Side-chain changes in a minibinder designed against flagellin

The target is a flagellin from Erythrobacteraceae, possibly a single domain of the full protein.

Target sequence: MLKRTDPAAAYKRVDFEALISGCDAQGLVRVCFDDAVAALERALWADAHDRPDIRRKALERAQMGLLTLLSGLDTSQPVSKSLDVFYRSLLARVTNAQKHFNRTAVEMTRDDLKDIAASLLGQPRKAA

The site is largely helical. It runs from Lys12 and Arg13, across a nonpolar stretch containing Phe16, Leu19, Ile20, Leu28 and Val31, to Asp35, and includes a further helical surface between Arg61 and Gly72. Loops contribute Cys23, Asp24, Asp74 and Ser76.

Starting binder, 75 residues: SPLTATKLFAILLTLLIRIKILQEKAREAAGESEEDYEKYMAEIRELKEEAFDVYIAKEEAEEAEEAEEEEEEEQ

This is the structural model for those sequences.
Amino acid sequence: MLKRTDPAAAYKRVDFEALISGCDAQGLVRVCFDDAVAALERALWADAHDRPDIRRKALERAQMGLLTLLSGLDTSQPVSKSLDVFYRSLLARVTNAQKHFNRTAVEMTRDDLKDIAASLLGQPRKAA
Amino acid sequence: SPLTATKLFAILLTLLIRIKILQEKAREAAGESEEDYEKYMAEIRELKEEAFDVYIAKEEAEEAEEAEEEEEEEQ
Repeated sequence: MLKRTDPAAAYKRVDFEALISGCDAQGLVRVCFDDAVAALERALWADAHDRPDIRRKALERAQMGLLTLLSGLDTSQPVSKSLDVFYRSLLARVTNAQKHFNRTAVEMTRDDLKDIAASLLGQPRKAA
Repeated sequence: SPLTATKLFAILLTLLIRIKILQEKAREAAGESEEDYEKYMAEIRELKEEAFDVYIAKEEAEEAEEAEEEEEEEQ
């Protein structure tokens, strides 16, 4: 398949191995939270700009992010029972927003997701 | 139906999280149970190959979706 000196293929394998080496589970979970929050923010933007096509795709991405968080729970940890309940609640709200978009409900879901991330992974720096 | 870039990204992150959890379990098993250590390392190797395949598929799906978006804008 690949030639002996195909730089594009070699670069992709090296890049992938660097990705794995450069992260830990907490960092990957942070990526999941950031991606889901960004998706919810994009859904709010799309709503404000009358772009239901973008809004739908953004809510789908947020839904996938929450499913990733659920799938990544380590059931050997006691905190995972509480997180499971929280993630399923947020997932239900996103699913409802896909059917009956409500701006306030999506804003609250985004804010709740940010609060969980801060509590679980450490608080972002706050100015007084 | 074919997997979207969004779904492939979710699959990739799930696999990567599992790999990192297993790597920690392998680290804990080192010096305590050679049998458990080798079991975890074998699982990690299999997941890494699956994750690489998903990573490539994600890149291809993103390129295809970008091309579709460009074509729609030209109309």

The binder's first helix lies against target Leu28, Val31 and Met64, while its second covers Lys12, Arg13 and Phe16. Each candidate carries mutations made in the running best and is compared with it. All structures, and every rise, fall or lack of change in affinity, are computed rather than measured.

1. F52Y leaves predicted affinity about the same, and the starting design remains the running best. In the binder's second helix, Phe52 rests against target Lys12, Arg13 and Phe16. Tyrosine loses Lys12 but keeps the others, suggesting that an added hydroxyl is tolerated on this aromatic ring.

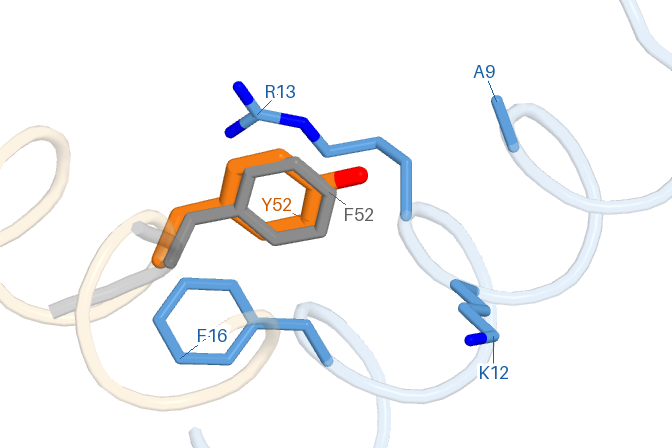
F52Y, with the old side chain in gray, the new in orange, and target Ala9, Lys12, Arg13 and Phe16 in blue. The close-ups each come from a single predicted structure, whose polar contacts are dashed; only those that persist from model to model count as bonds in the text.

2. With K7A and R18K, both in the first helix, predicted affinity rises, and the pair is carried forward. Ala7 gives up the lysine's contact with target Met64, while Lys18 grazes target Ser71 where arginine had no stable partner. Elsewhere, binder Thr14 meets Ser71, and binder Ile21 and Lys25 engage target Asp74, the latter through a salt bridge. The Asp74 contacts also appeared with F52Y, so they do not readily explain the rise, and neither mutation can be credited alone.

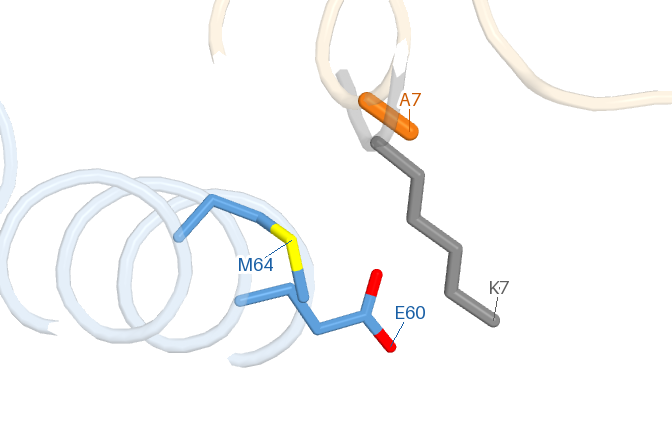
K7A beside target Glu60 and Met64.

3. F9R raises predicted affinity and joins the running best. Phe9, in the binder's first helix, only brushes target Val31 and Arg61, whereas arginine forms a salt bridge with target Asp35. The gain probably comes from replacing an underused hydrophobic ring with a long, positive side chain that reaches the carboxylate.

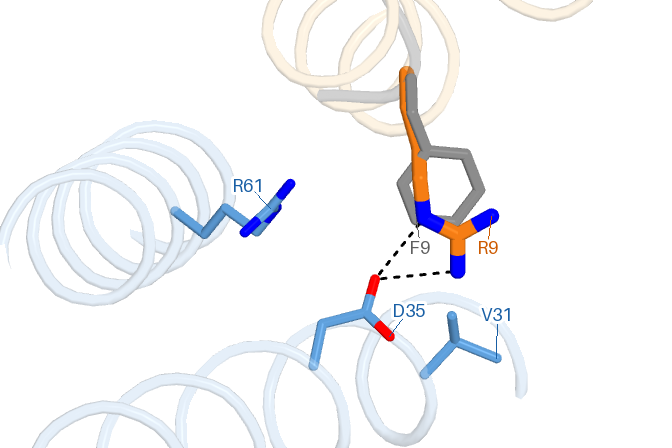
F9R with target Val31, Asp35 and Arg61.

4. K25L and A51S together cause a large fall in predicted affinity and are discarded. Leucine at binder position 25 loses the salt bridge to target Asp74 and finds no other partner. Ser51, like alanine, sits against target Phe16, but brings a hydroxyl to a nonpolar ring. Either the missing polar interaction or the poorly placed hydroxyl could be costly.

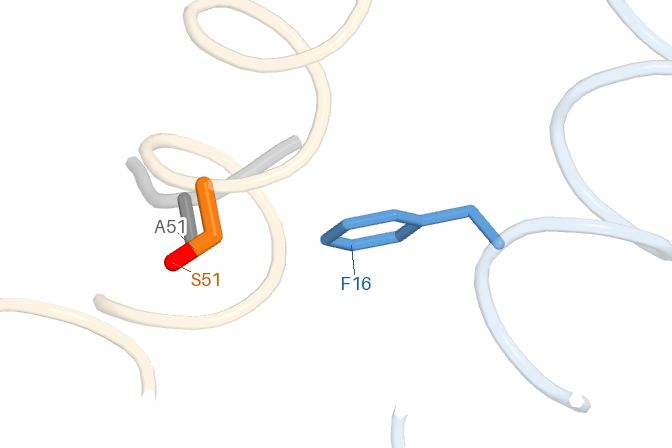
A51S next to target Phe16.

5. Predicted affinity falls sharply with T14K, which is not kept. Binder Thr14 lies against target Ser71, and lysine extends to Thr68 as well. However, binder Ala10 loses its backbone hydrogen bond to Thr68, Ile21 leaves target Asp74, and the salt bridge from binder Glu59 to target Lys12 disappears. A long, charged side chain among these uncharged residues appears to unsettle the wider interface.

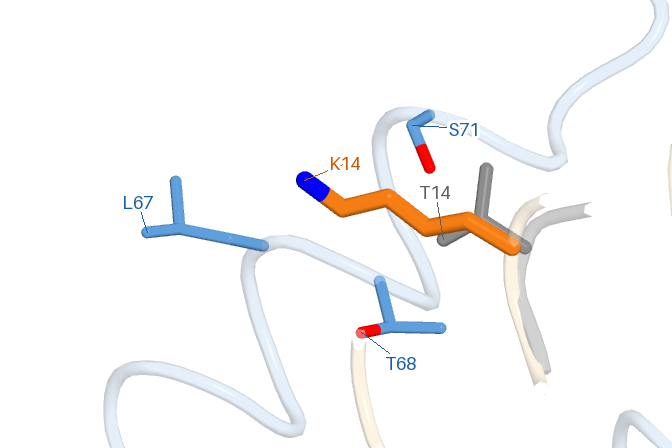
T14K with target Leu67, Thr68 and Ser71.

6. Combining A10R with F52M also lowers predicted affinity greatly, so the running best stands. Binder Ala10 fits against target Met64 and makes a backbone hydrogen bond to Thr68. Arginine trades that bond for one to the backbone of target Arg61, while binder Thr6 loses its own hydrogen bond to Arg61. Met52 keeps target Arg13 and Phe16 but not Lys12, whose salt bridge to binder Glu59 also goes. Crowding at position 10 and loss of the ring at 52 are both plausible causes.

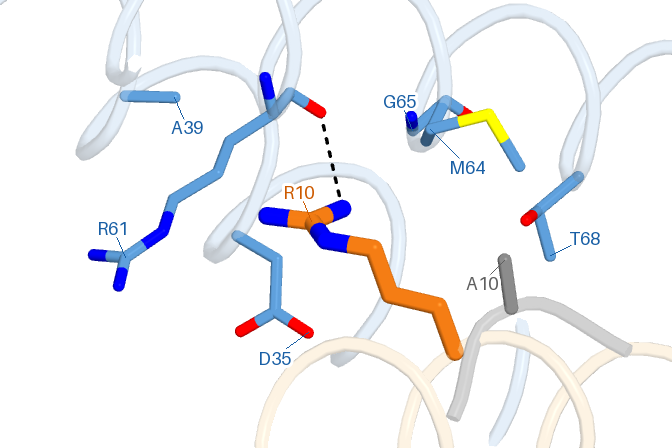
A10R among target Asp35, Ala39, Arg61, Met64, Gly65 and Thr68.

7. T14L has little effect on predicted affinity and is not adopted. Leucine contacts target Ser71 as threonine did; binder Ile17 gains target Val29, while Ala10 loses Met64. Since a larger, uncharged residue is accepted here, the trouble with lysine probably lies in its charge or reach.

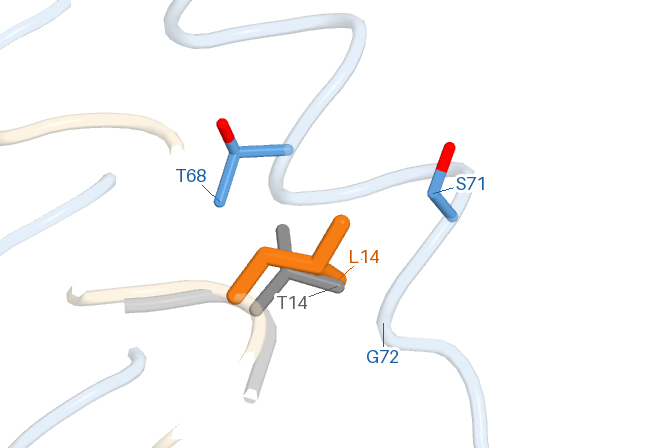
T14L near target Thr68, Ser71 and Gly72.

8. K20V lowers predicted affinity and is set aside. From the binder's first helix, Lys20 lies along target Cys23, Asp24 and Ala25 and hydrogen-bonds to the backbone of target Ile20 and Cys23. Valine preserves the packing but cannot make those bonds. The lysine's value therefore seems to lie in its amino group, which suits the backbone carbonyls where the target helix ends.

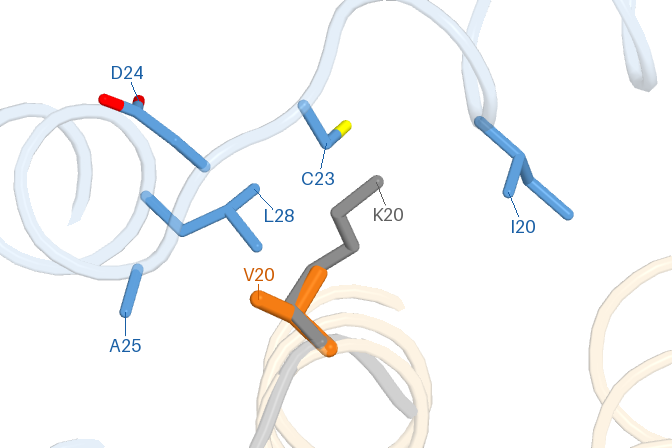
K20V with target Ile20, Cys23, Asp24, Ala25 and Leu28.

9. Predicted affinity falls with F52T, and phenylalanine stays. Threonine still touches target Arg13 and Phe16 but no longer Lys12. Nearby, the salt bridges from binder Glu49 to Arg13 and from Glu59 to Lys12 break, and binder Ile56 leaves Lys12. Given that tyrosine is tolerated, a broad ring probably supports this patch in a way that a small, branched residue cannot.

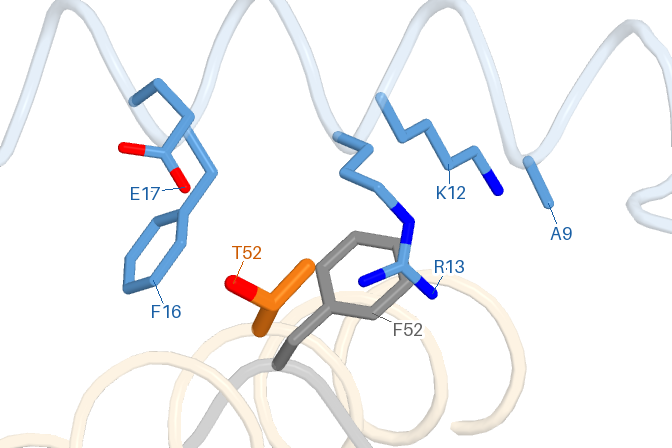
F52T with target Ala9, Lys12, Arg13, Phe16 and Glu17.

10. Q23E leaves predicted affinity essentially unchanged and is not retained. Binder Gln23 makes only glancing contact with target Ile20, and glutamate has no persistent partner. The position seems too peripheral for the added charge to matter.

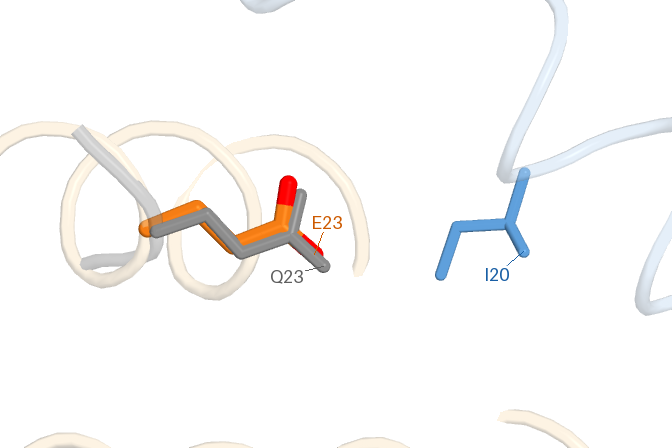
Q23E beside target Ile20.

11. A51G brings a rise in predicted affinity and enters the running best. Removing the methyl group weakens this second-helix position's contact with target Phe16, while binder Ile19 gains contact with target Ile20. The extra room may let the helices settle against the target, although glycine usually destabilizes a helix and the contacts do not establish the cause.

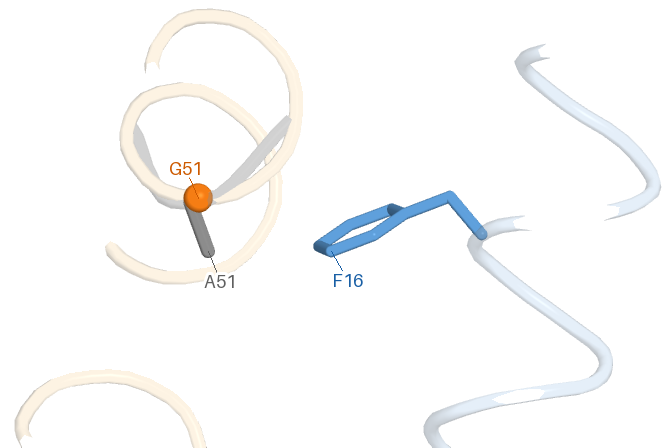
A51G next to target Phe16.

12. With I21Q and E59L, predicted affinity falls steeply, and neither is carried forward. Gln21 retains the isoleucine's contact with target Asp74 and adds a hydrogen bond to the backbone of Gly72. Leu59 forfeits the salt bridge to target Lys12 and merely skims Phe16. The binder shifts, losing the links from its Arg9 to target Asp35 and from its Thr6 to Arg61. Removing a charged anchor may underlie the movement, but this candidate cannot separate the mutations.

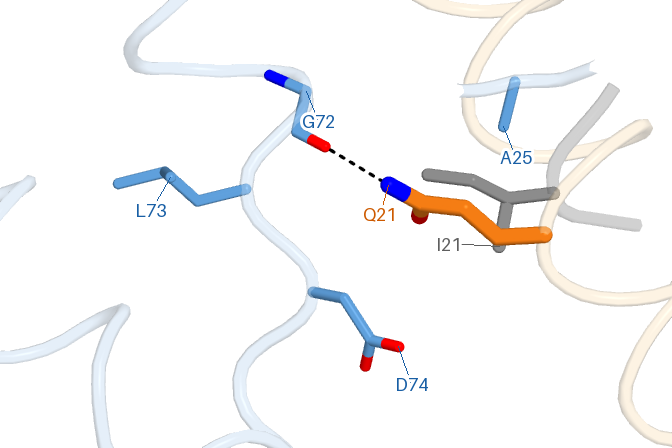
I21Q with target Ala25, Gly72, Leu73 and Asp74.

13. A7Q and K25H together hold predicted affinity about level, leaving the running best unchanged. Binder Ala7 touches target Met64 in the running best, and glutamine does likewise. His25 replaces the salt bridge to target Asp74 with faint contacts to Asp74 and Ser76, which suggests that the bridge is dispensable.

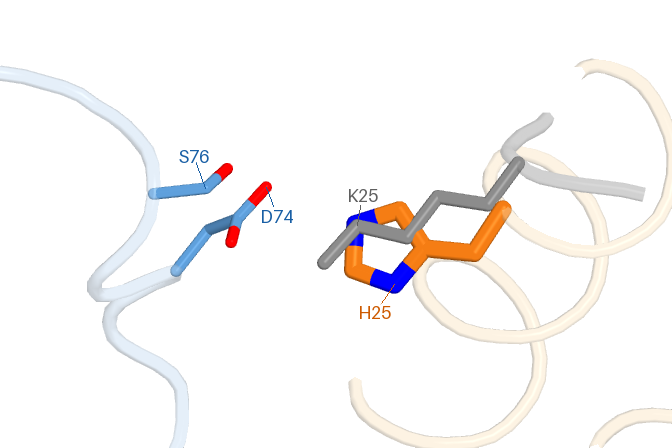
K25H near target Asp74 and Ser76.

14. Pairing I21Q with V54A makes no clear difference to predicted affinity, and the pair is dropped. Gln21 exchanges packing against target Asp74 for a hydrogen bond to the Gly72 backbone, and binder Lys18 bonds to the backbone of target Ser71. Binder position 54 has no lasting target contact as either valine or alanine.

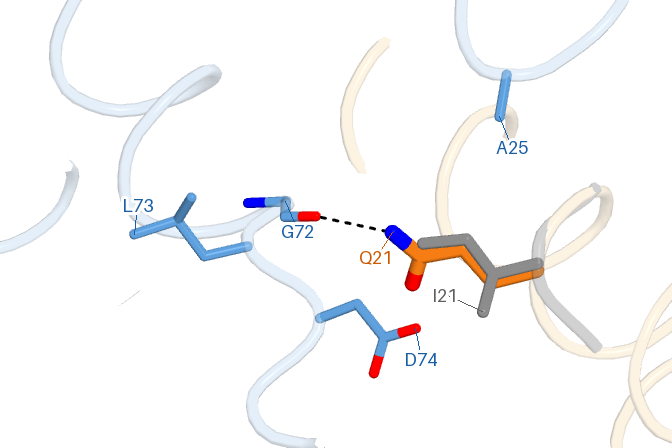
I21Q, from the pair with V54A, beside target Ala25, Gly72, Leu73 and Asp74.

15. I21Q alone is likewise neutral for predicted affinity and is not kept. The same backbone hydrogen bonds form, perhaps offsetting the lost isoleucine packing, and binder Arg9 comes close to the like-charged target Arg61. This points to E59L, alone or in combination, as the source of the fall in candidate 12.

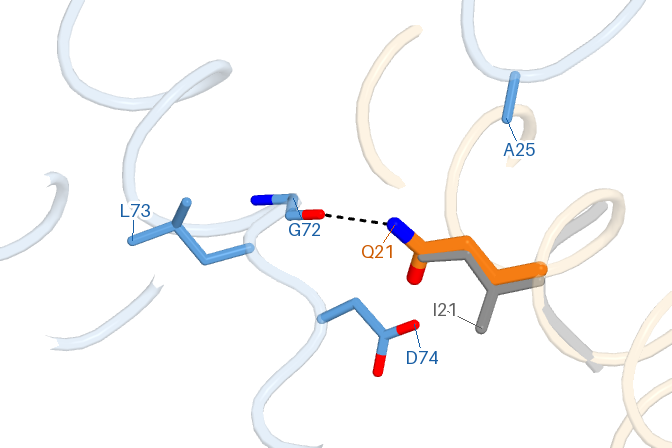
I21Q with target Ala25, Gly72, Leu73 and Asp74.

16. Predicted affinity scarcely moves with A7Q alone, so alanine remains. Glutamine touches target Met64 more lightly than alanine does, and binder Leu16 gains contact with target Phe16. The longer polar side chain appears to offer nothing beside the methionine.

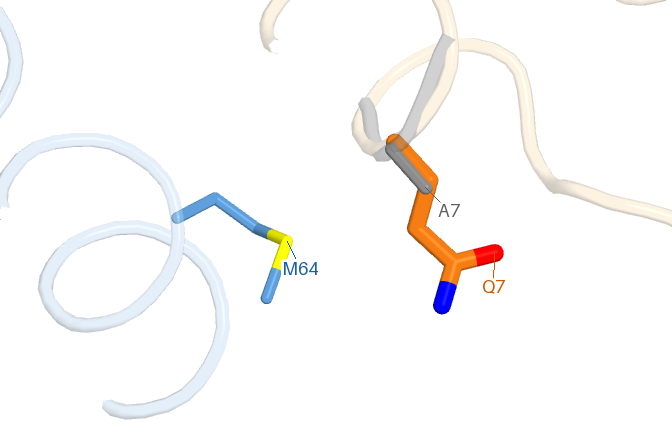
A7Q beside target Met64.

17. K25H alone keeps predicted affinity about where it was and is not adopted. Histidine hydrogen-bonds to target Asp74 in place of the salt bridge, while binder Thr14 loses target Ser71. A polar residue evidently can stand in for lysine, so the lost charge alone is unlikely to explain candidate 4.

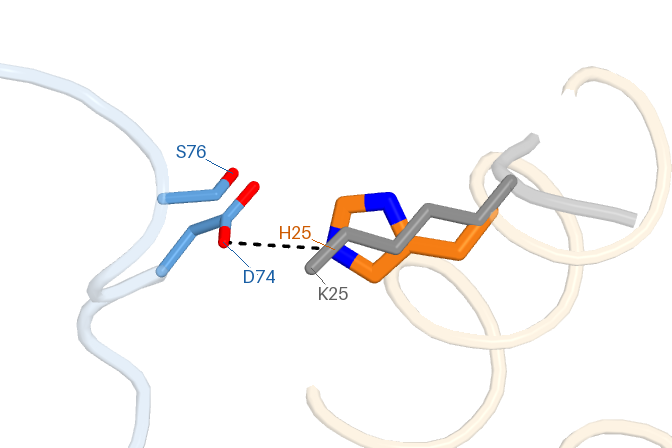
K25H with target Asp74 and Ser76.

The best design overall is candidate 11, carrying K7A, F9R, R18K and A51G. Its predicted affinity is far above that of the starting design, and its interface is modelled with confidence.

Final sequence: SPLTATALRAILLTLLIKIKILQEKAREAAGESEEDYEKYMAEIRELKEEGFDVYIAKEEAEEAEEAEEEEEEEQ

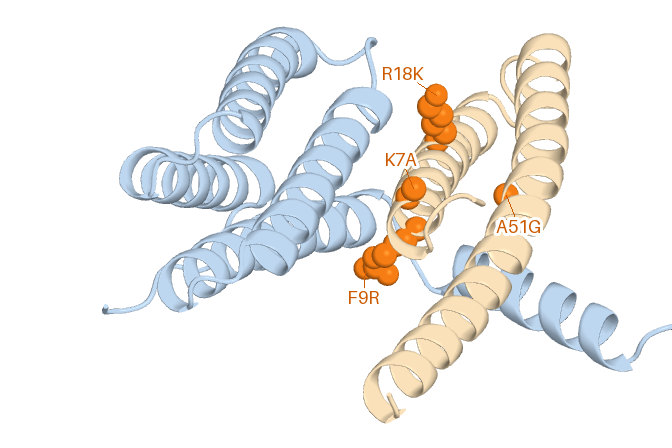
The final complex, with the target in pale blue, the binder in pale orange, and side chains that differ from the start as orange spheres.

The predictions favor a nonpolar core bordered by well-placed polar groups. In the binder's first helix, Leu13, Leu16, Ile17 and Ile19 cover target Leu19, Ile20, Leu28, Val31 and Cys32, although these binder positions were not varied. Around them, the models prefer arginine at position 9 for target Asp35 and lysine at 20 for the backbone of target Ile20 and Cys23. In the second helix, they favor an aromatic ring at 52 and glycine at 51, both near target Phe16, while Lys48, Glu49 and Glu59 pair with target Glu17, Arg13 and Lys12, respectively.

Binder positions 7, 21, 23 and 25 accept the polar replacements described without clear gain, and position 14 accepts threonine or leucine. The predictions argue against lysine at 14, valine at 20 and threonine at 52. With less certainty, because they appeared only in pairs, they also discourage arginine at 10, methionine at 52, serine at 51, and leucine at 25 or 59.